User: The target is a bacterial DUF600 domain-containing protein.

Target sequence: MSDTIQAALITEIGEMIAGDDYLQAQEWQGLGLVVTIQDGTRRMTGFRYLEDGSFEADTPDNGGDVMRKLRELKHAMIANGDGAFVQCLIHLTRPDYRLRLQFEFDDPTRWKPKKISMDMSEFAEMLRPK

Starting minibinder: MIKFYLEVEKLPYVRVIYYSDGDTVKFKFDGDNGRAIYVIVTIDDDGNPVFTLKVEDEDGDEFIFPFDDFPKFLLKLLRLRLR

Folding the sequences together gives this model.
């Protein structure tokens, strides 16, 4: 069934992010990555979250591979009648390596800053794993 | 608002595109590998600069790094150039 295919793709996405050499070398206990896929746009924004509560803007070096796998997941979900997501929020934490994906199907700005200056820490907080 | 756009092809490793739209200035740096790095500086409503790095890879995927801290912006820019 297509649910098994989707679960395999999600596992692969988590393995790609967790196995990224660059991110493995960085300090973080949480990652928040938001991916937008709509109308020819393929965009990733992300943050590493440190133990002291601070954050650093970052994405995996293999982000292109992650993007390609997410497109495969989107196609599988469409084929299964689950809908076509326009954004995906990816949470990964260490040391438990808990992976969570959240999908938005309608609003491509759900996880996007509303204002530039006041939105940096608010944007980072929006994407923080809870 | 009138948009002005200037493209200069004078540097062998850099193609600079200046764009000004009131509060935003954008520069594009092309690499030989089909990768591009955009440096985007926006002045917010409070008059503070926001620095955004955008990396466009050879497949057209975009990776966005927003900063409100100039040293962090510089460190990331240097890291991207060494990749």
């Amino acid at each position: 069934m297509s649910d098994t295919i989707q679960a395999a793709l999600i596992t692969e996405i988590g393995e790609m992010i967790a196995g990224d050499d660059y991110l493995q070398a960085q300090e973080w206990q949480g990652l928040g990555l938001v991916v937008t896929i709509q109308d020819g746009t393929r965009r990733m924004t992300g943050f590493r979250y440190l133990e002291d509560g601070s954050f650093e803007a970052d994405t995996p070096d293999n982000g292109g591979d992650v993007m390609r796998k997410l497109r495969e997941l989107k196609h599988a979900m469409i084929a299964n009648g689950d809908g076509a997501f326009v954004q995906c929020l990816i949470h990964l934490t260490r040391p438990d390596y808990r992976l969570r994906l959240q999908f938005e199907f309608d609003d491509p700005t759900r996880w996007k800053p509303k204002k530039i200056s006041m939105d940096m820490s608010e944007f980072a907080e929006m994407l923080r794993p809870k | 608002m009138i948009k002005f756009y200037l493209e200069v092809e004078k540097l062998p490793y850099v193609r600079v595109i200046y764009y000004s739209d009131g509060d935003t200035v954008k520069f594009k740096f092309d690499g030989d590998n089909g990768r591009a790095i955009y440096v985007i500086v926006t002045i917010d409503d409070d008059g503070n600069p926001v620095f955004t790095l955008k990396v466009e890879d050879e497949d057209g995927d975009e990776f966005i790094f927003p900063f409100d801290d100039f040293p962090k912006f510089l460190l990331k820019l240097l890291r991207l150039r060494l990749r």

Expert: All structures and binding effects here come from predictions, not laboratory tests.

User: The first design puts glutamate in place of binder Asp44, serine in place of Asp61 and glutamine in place of Glu62. The originals touch target Ser117, Arg42 and Met67, and Arg43, respectively. Does this sacrifice predicted binding strength?

Expert: Yes, predicted strength drops. Salt bridges to both target arginines become hydrogen bonds, and Glu44 only grazes the target. Removing both charges beside the arginines may be the cost.

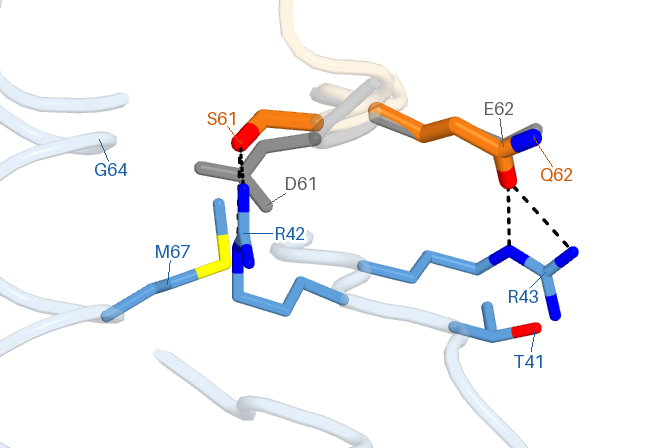
Binder Gln62 and Ser61 near target Arg42 and Arg43, with old side chains gray, new ones orange and target residues blue. Throughout, dashed lines are the polar contacts of just the one model drawn; some don't hold up in repeat predictions, and the text doesn't count them.

User: Next, glutamate in place of both Asp46 and Asp57, which make little or no contact, and leucine in place of Asp61, partner of target Arg42. Should it keep, gain or lose binding?

Expert: Likely to lose a lot, with no reliable placement. Leucine cannot hydrogen-bond to arginine, which may contribute.

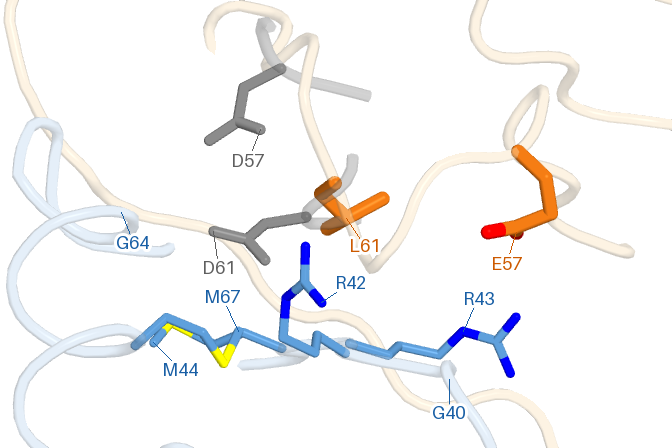
Binder Leu61 and Glu57, overlaid on the earlier pose, near target Arg42 and Met67.

User: Take valine in place of Ile64, methionine in place of Phe65 and tyrosine in place of Phe67. Ile64 touches target Arg43 through Thr45, Phe65 Ala57 through Thr59, and Phe67 Ala57. Is this a better binder?

Expert: No, it is predicted to be about the same, so the start remains the current lead. Tyr67 hydrogen-bonds to the target's Ala57 backbone and binder Asp45 engages target Lys115 and Ser117, perhaps offsetting lost packing on target Thr45 and Thr59.

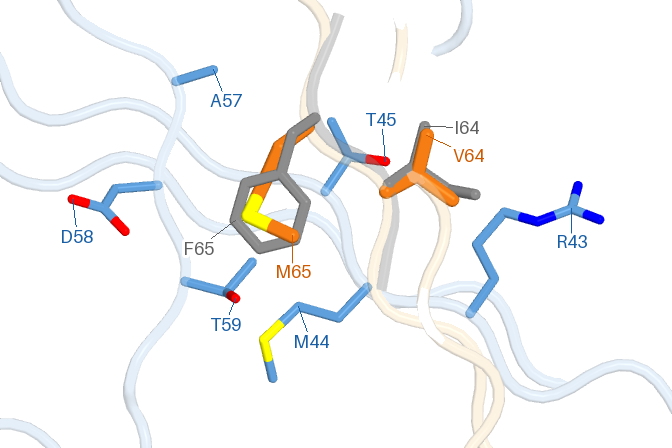
Binder Val64 and Met65 near target Arg43 and Ala57.

User: Rate this for affinity: proline in place of Ile2, isoleucine in place of Glu56, asparagine in place of Asp61 and tyrosine in place of Phe67. Only the last two originals contact the target, at Arg42, Met67 and Ala57.

Expert: Positive, most likely, and all four carry forward in the current lead. Asn61 hydrogen-bonds to target Arg42 and still touches Met67, so a charge seems optional there. Tyr67 again bonds to target Ala57, and binder Phe63 reaches target Thr59. No mutation can be credited alone.

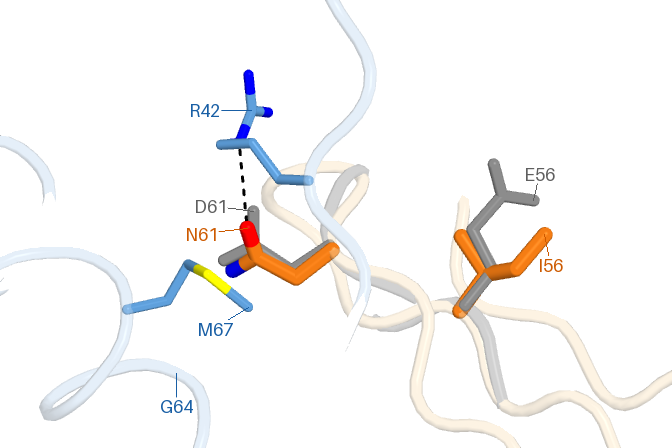
Binder Asn61 and Ile56 with target Arg42 and Met67.

User: Now leucine in place of Ile64, serine in place of Phe65 and arginine in place of Lys72. The originals meet target Arg43 through Thr45, Ala57 through Thr59, and Glu56. Is affinity lost?

Expert: Yes, predicted affinity falls. Arg72 keeps the salt bridge, but Leu64 misses target Thr45 and Ser65 merely brushes target Ala57 and Asp58. Thinner packing probably hurts.

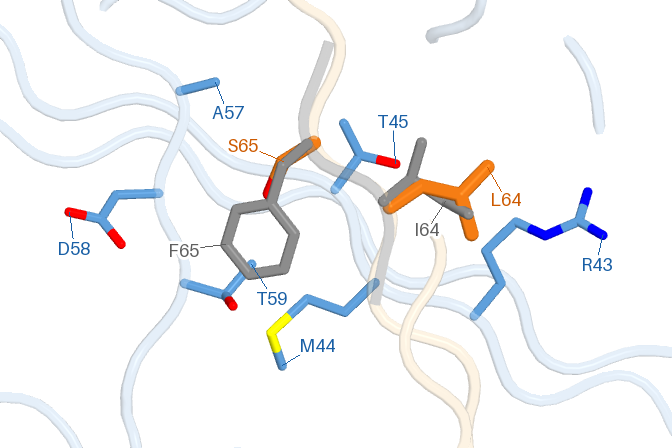
Binder Leu64 and Ser65 near target Arg43 and Ala57.

User: Consider glutamate in place of Asp59, valine in place of both Asn61 and Phe63, and serine in place of Asp68. Asp59 and Asn61 bond to target Arg42, Phe63 rests on Met44, Thr59 and Gly63, and Asp68 grazes Met120. Is strength sacrificed?

Expert: Yes, heavily, by prediction, and the pose is uncertain. Valine offers neither asparagine's hydrogen bond nor phenylalanine's broad surface, which may explain it.

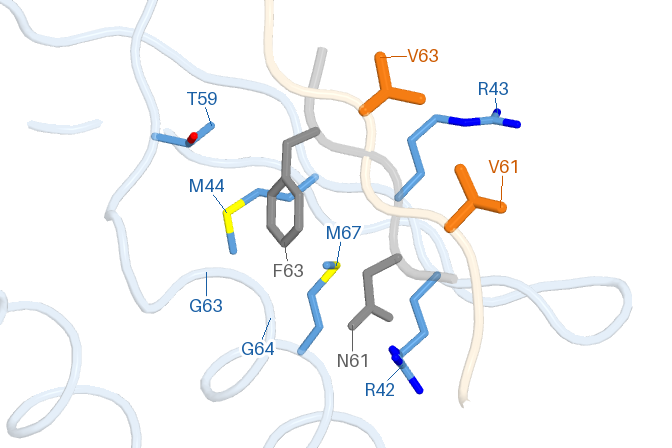
Binder Val63 and Val61 near target Arg42 and Met44.

User: What about lysine in place of Gly60, asparagine in place of Glu62 and histidine in place of Arg79? Gly60 grazes target Arg42, Glu62 pairs with Arg43, and Arg79 meets target Tyr22 and Asp61. Keep, gain or lose?

Expert: Likely a large loss, without a dependable pose. Adding positive charge near the target's arginines while removing two salt bridges is a plausible cause.

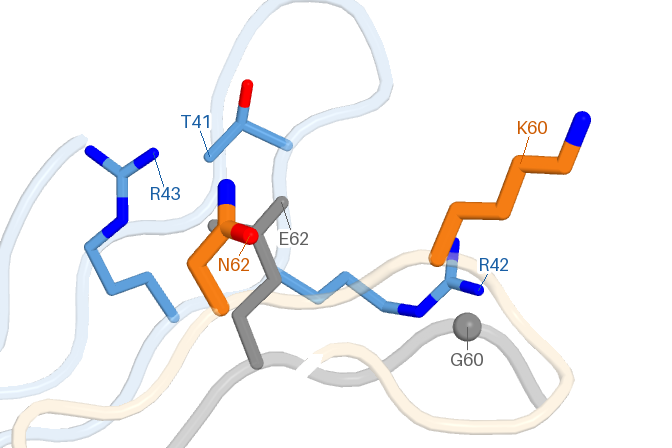
Binder Asn62 and Lys60, overlaid on the earlier pose, near target Arg42 and Arg43.

User: Take tyrosine in place of Phe63, alanine in place of Phe65 and leucine in place of Lys76. The rings cover target Met44 and Ala57 through Thr59, and the lysine pairs with Asp58. A better binder?

Expert: No, a far worse one is predicted, with no trustworthy placement. Alanine gives up packing, leucine cannot form a salt bridge, and tyrosine's hydroxyl may not fit.

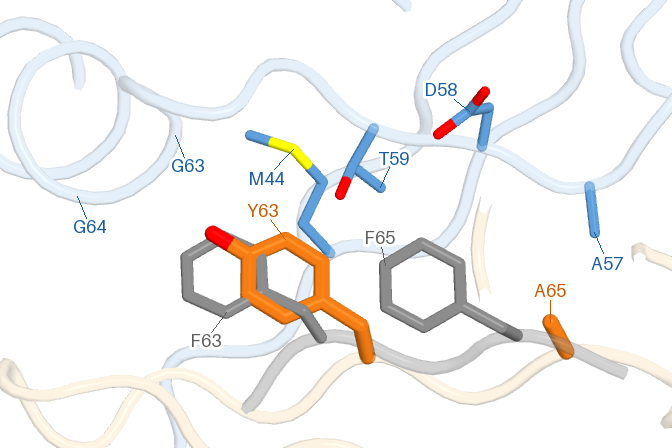
Binder Tyr63 and Ala65, overlaid on the earlier pose, near target Met44 and Ala57.

User: Rate glutamine in place of Asp45, histidine in place of Asp57, leucine in place of Phe63 and lysine in place of Arg79. The originals touch target Ser117, Gly64 (faintly), Met44 and Tyr22, among others.

Expert: Strongly negative, most likely. The pose is too uncertain to show why, though leucine may underfill the ring's site.

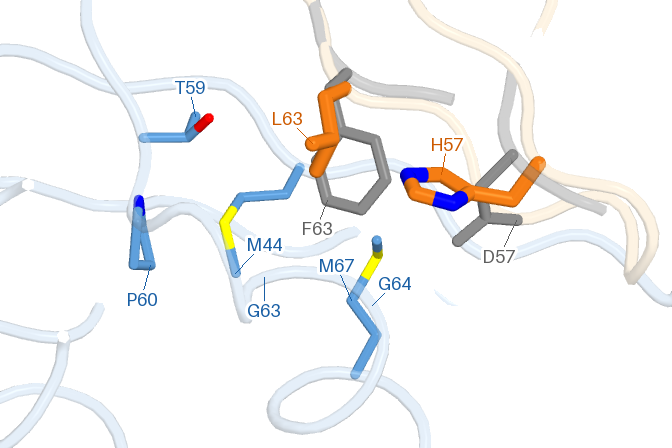
Binder Leu63 and His57 near target Met44 and Gly64.

User: Next, tyrosine in place of Asp59, methionine in place of Tyr67 and leucine in place of Asp68. The originals bond to target Arg42, bond to Ala57 and graze Met120, respectively. Is affinity lost?

Expert: Yes, the prediction is weaker. Tyr59 keeps the backbone hydrogen bond, and Leu68 only skims target Ala57. Binder Met67 shifts to target Met120, giving up tyrosine's packing and hydrogen bond on Ala57, which may matter.

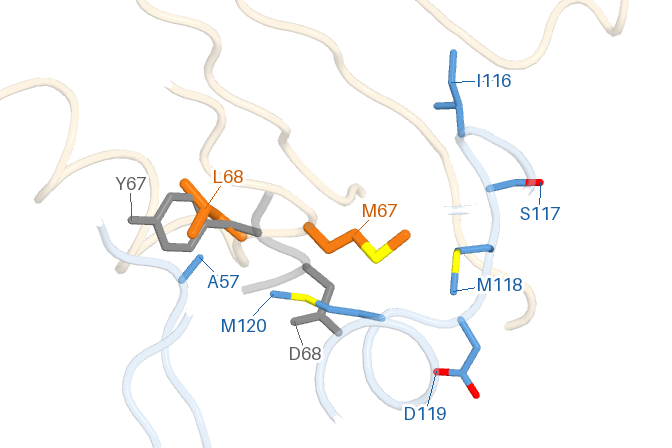
Binder Met67 and Leu68 near target Ala57 and Met120.

User: Consider threonine in place of Asp45, arginine in place of Asn61, aspartate in place of Phe63 and glutamine in place of Ile64. The originals' partners include target Ser117, Arg42, Met44 and Arg43, respectively. Is strength sacrificed?

Expert: Yes, predicted strength falls sharply, and no clear pose emerges. Arg61 could repel target Arg42, while Asp63 would put charge against the target's nonpolar Met44.

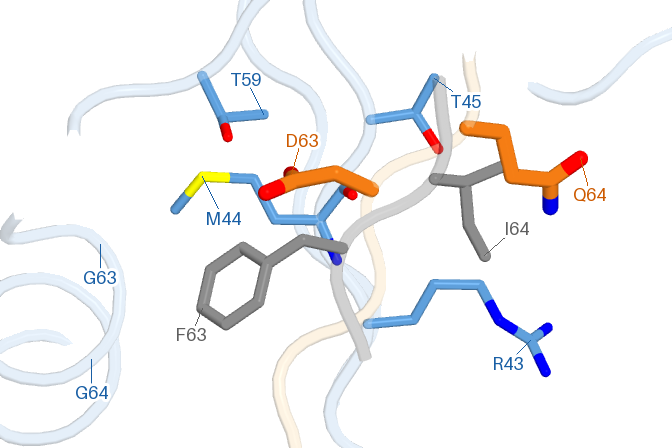
Binder Asp63 and Gln64, overlaid on the earlier pose, near target Arg43 and Met44.

User: Now serine in place of Pro12, methionine in place of Phe65 and leucine in place of Arg81. Only Phe65 contacts the target, at Ala57 through Thr59. Keep, gain or lose?

Expert: Likely to gain, and all three join the current lead. Met65 packs on target Ala57 and Asp58. Binder Phe63, Pro66 and Lys76 reach target Met67, Ala57 and Tyr22, while Ile64 leaves Thr45. Flexible methionine may let its neighbors settle, but it also appeared in a neutral design, and the other mutations could contribute.

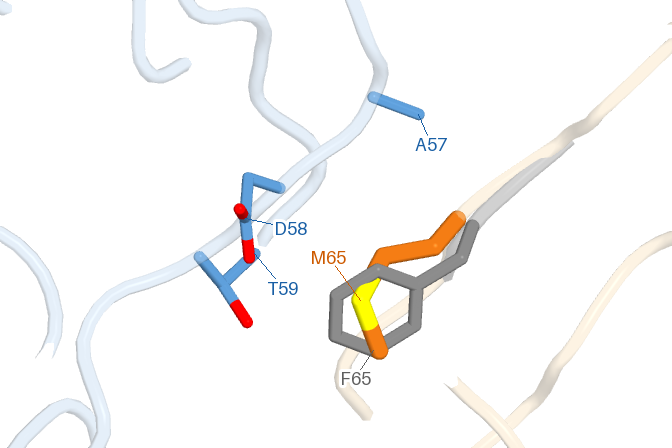
Binder Met65 near target Ala57, Asp58 and Thr59.

User: Take threonine in place of Val50, phenylalanine in place of Asn61, glycine in place of Met65 and glutamate in place of Lys76. Val50 makes no steady contact, Asn61 bonds to target Arg42, and the others meet Asp58. A better binder?

Expert: No, it is predicted to be much worse, with an unreliable pose. Glu76 could repel target Asp58, glycine removes packing, and phenylalanine lacks asparagine's hydrogen bond.

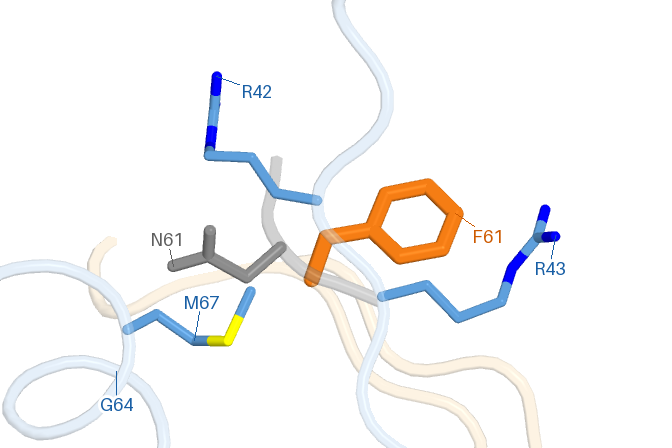
Binder Phe61, overlaid on the earlier pose, near target Arg42 and Met67.

User: Rate isoleucine in place of Glu62, aspartate in place of Met65 and arginine in place of Pro66. Glu62 pairs with target Arg43, Met65 touches Ala57 and Asp58, and Pro66 touches Ala57, Met118 and Met120.

Expert: Very negative, most likely, with no convincing placement. A salt bridge is removed, and two charges enter sites that seem to prefer nonpolar packing.

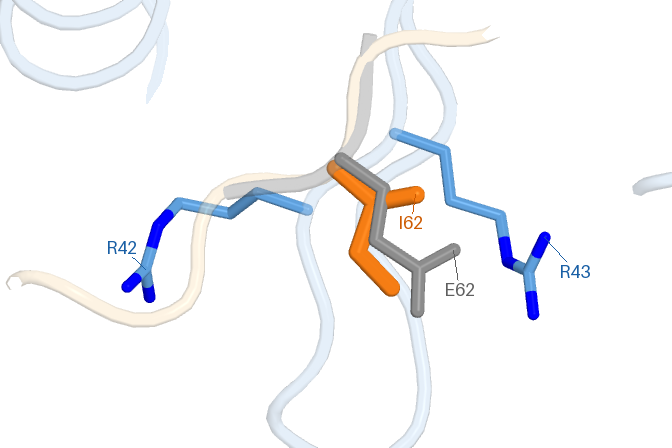
Binder Ile62 near target Arg42 and Arg43.

User: Next, tryptophan in place of Phe63, aspartate in place of Ile64 and valine in place of Met65. The originals' partners include target Met44 and Met67, Arg43, and Ala57 and Asp58. Is affinity lost?

Expert: Yes, a large loss is predicted, and the pose is doubtful. Tryptophan may be too bulky, aspartate suits strands poorly, and valine has less reach.

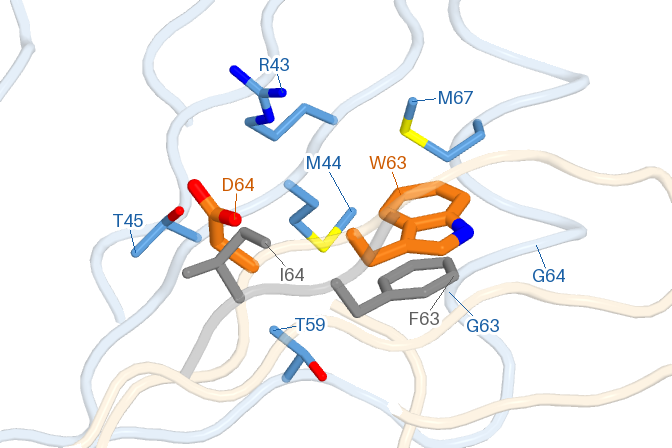
Binder Trp63 and Asp64, overlaid on the earlier pose, near target Arg43 and Met44.

User: Consider glutamine in place of Ile43, leucine in place of Ile64, serine in place of Tyr67 and tyrosine in place of Arg83. The originals graze target Ser117, touch Arg43 and Met44, bond to Ala57 and pair with target Asp61. Is strength sacrificed?

Expert: Yes, greatly, by prediction. Leu64 keeps its contacts, but Gln43 and Tyr83 hold none steadily, and Ser67 just brushes target Met120. Losing the Ala57 contacts and a salt bridge probably contributes.

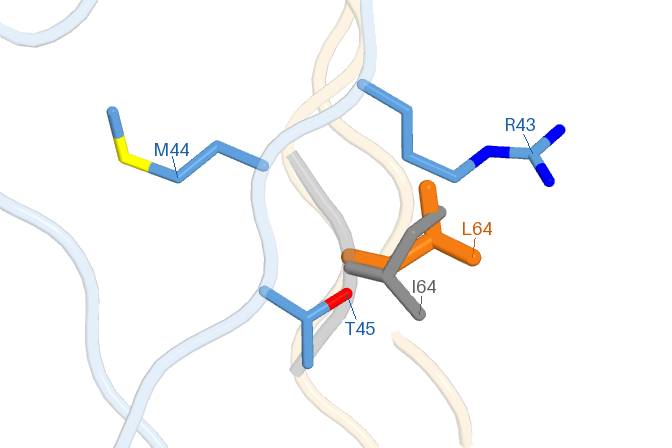
Binder Leu64 near target Arg43, Met44 and Thr45.

User: Which design is best overall, and what does this target want?

Expert: The best predicted design carries Pro2, Ser12, Ile56, Asn61, Met65, Tyr67 and Leu81: MPKFYLEVEKLSYVRVIYYSDGDTVKFKFDGDNGRAIYVIVTIDDDGNPVFTLKVIDEDGNEFIMPYDDFPKFLLKLLRLLLR

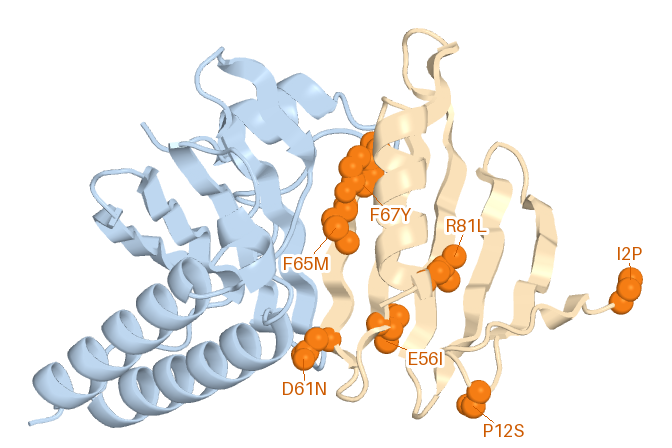
The final complex, target pale blue and binder pale orange, with changed side chains as orange spheres.

The predictions favor a binder strand whose Glu62 and Ile64 pair backbones with target Arg42 and Met44. Beside the target's arginines, they favor glutamate at binder position 62 and asparagine or aspartate at 61. Packing appears to need phenylalanine at 63, isoleucine or valine at 64, methionine or phenylalanine at 65, proline at 66 and an aromatic ring at 67.

Around that strand, binder Lys72, Lys76, Arg79 and Arg83 complement target Glu56, Asp58 and Asp61, while binder Asp45 and Asp59 pair with target Lys115 and Arg68.

The predictions disfavor nonpolar or positive residues at 61, replacing Phe63, tiny side chains at 65 and charges from 63 through 66. Because mutations always come in groups, each preference is an inference.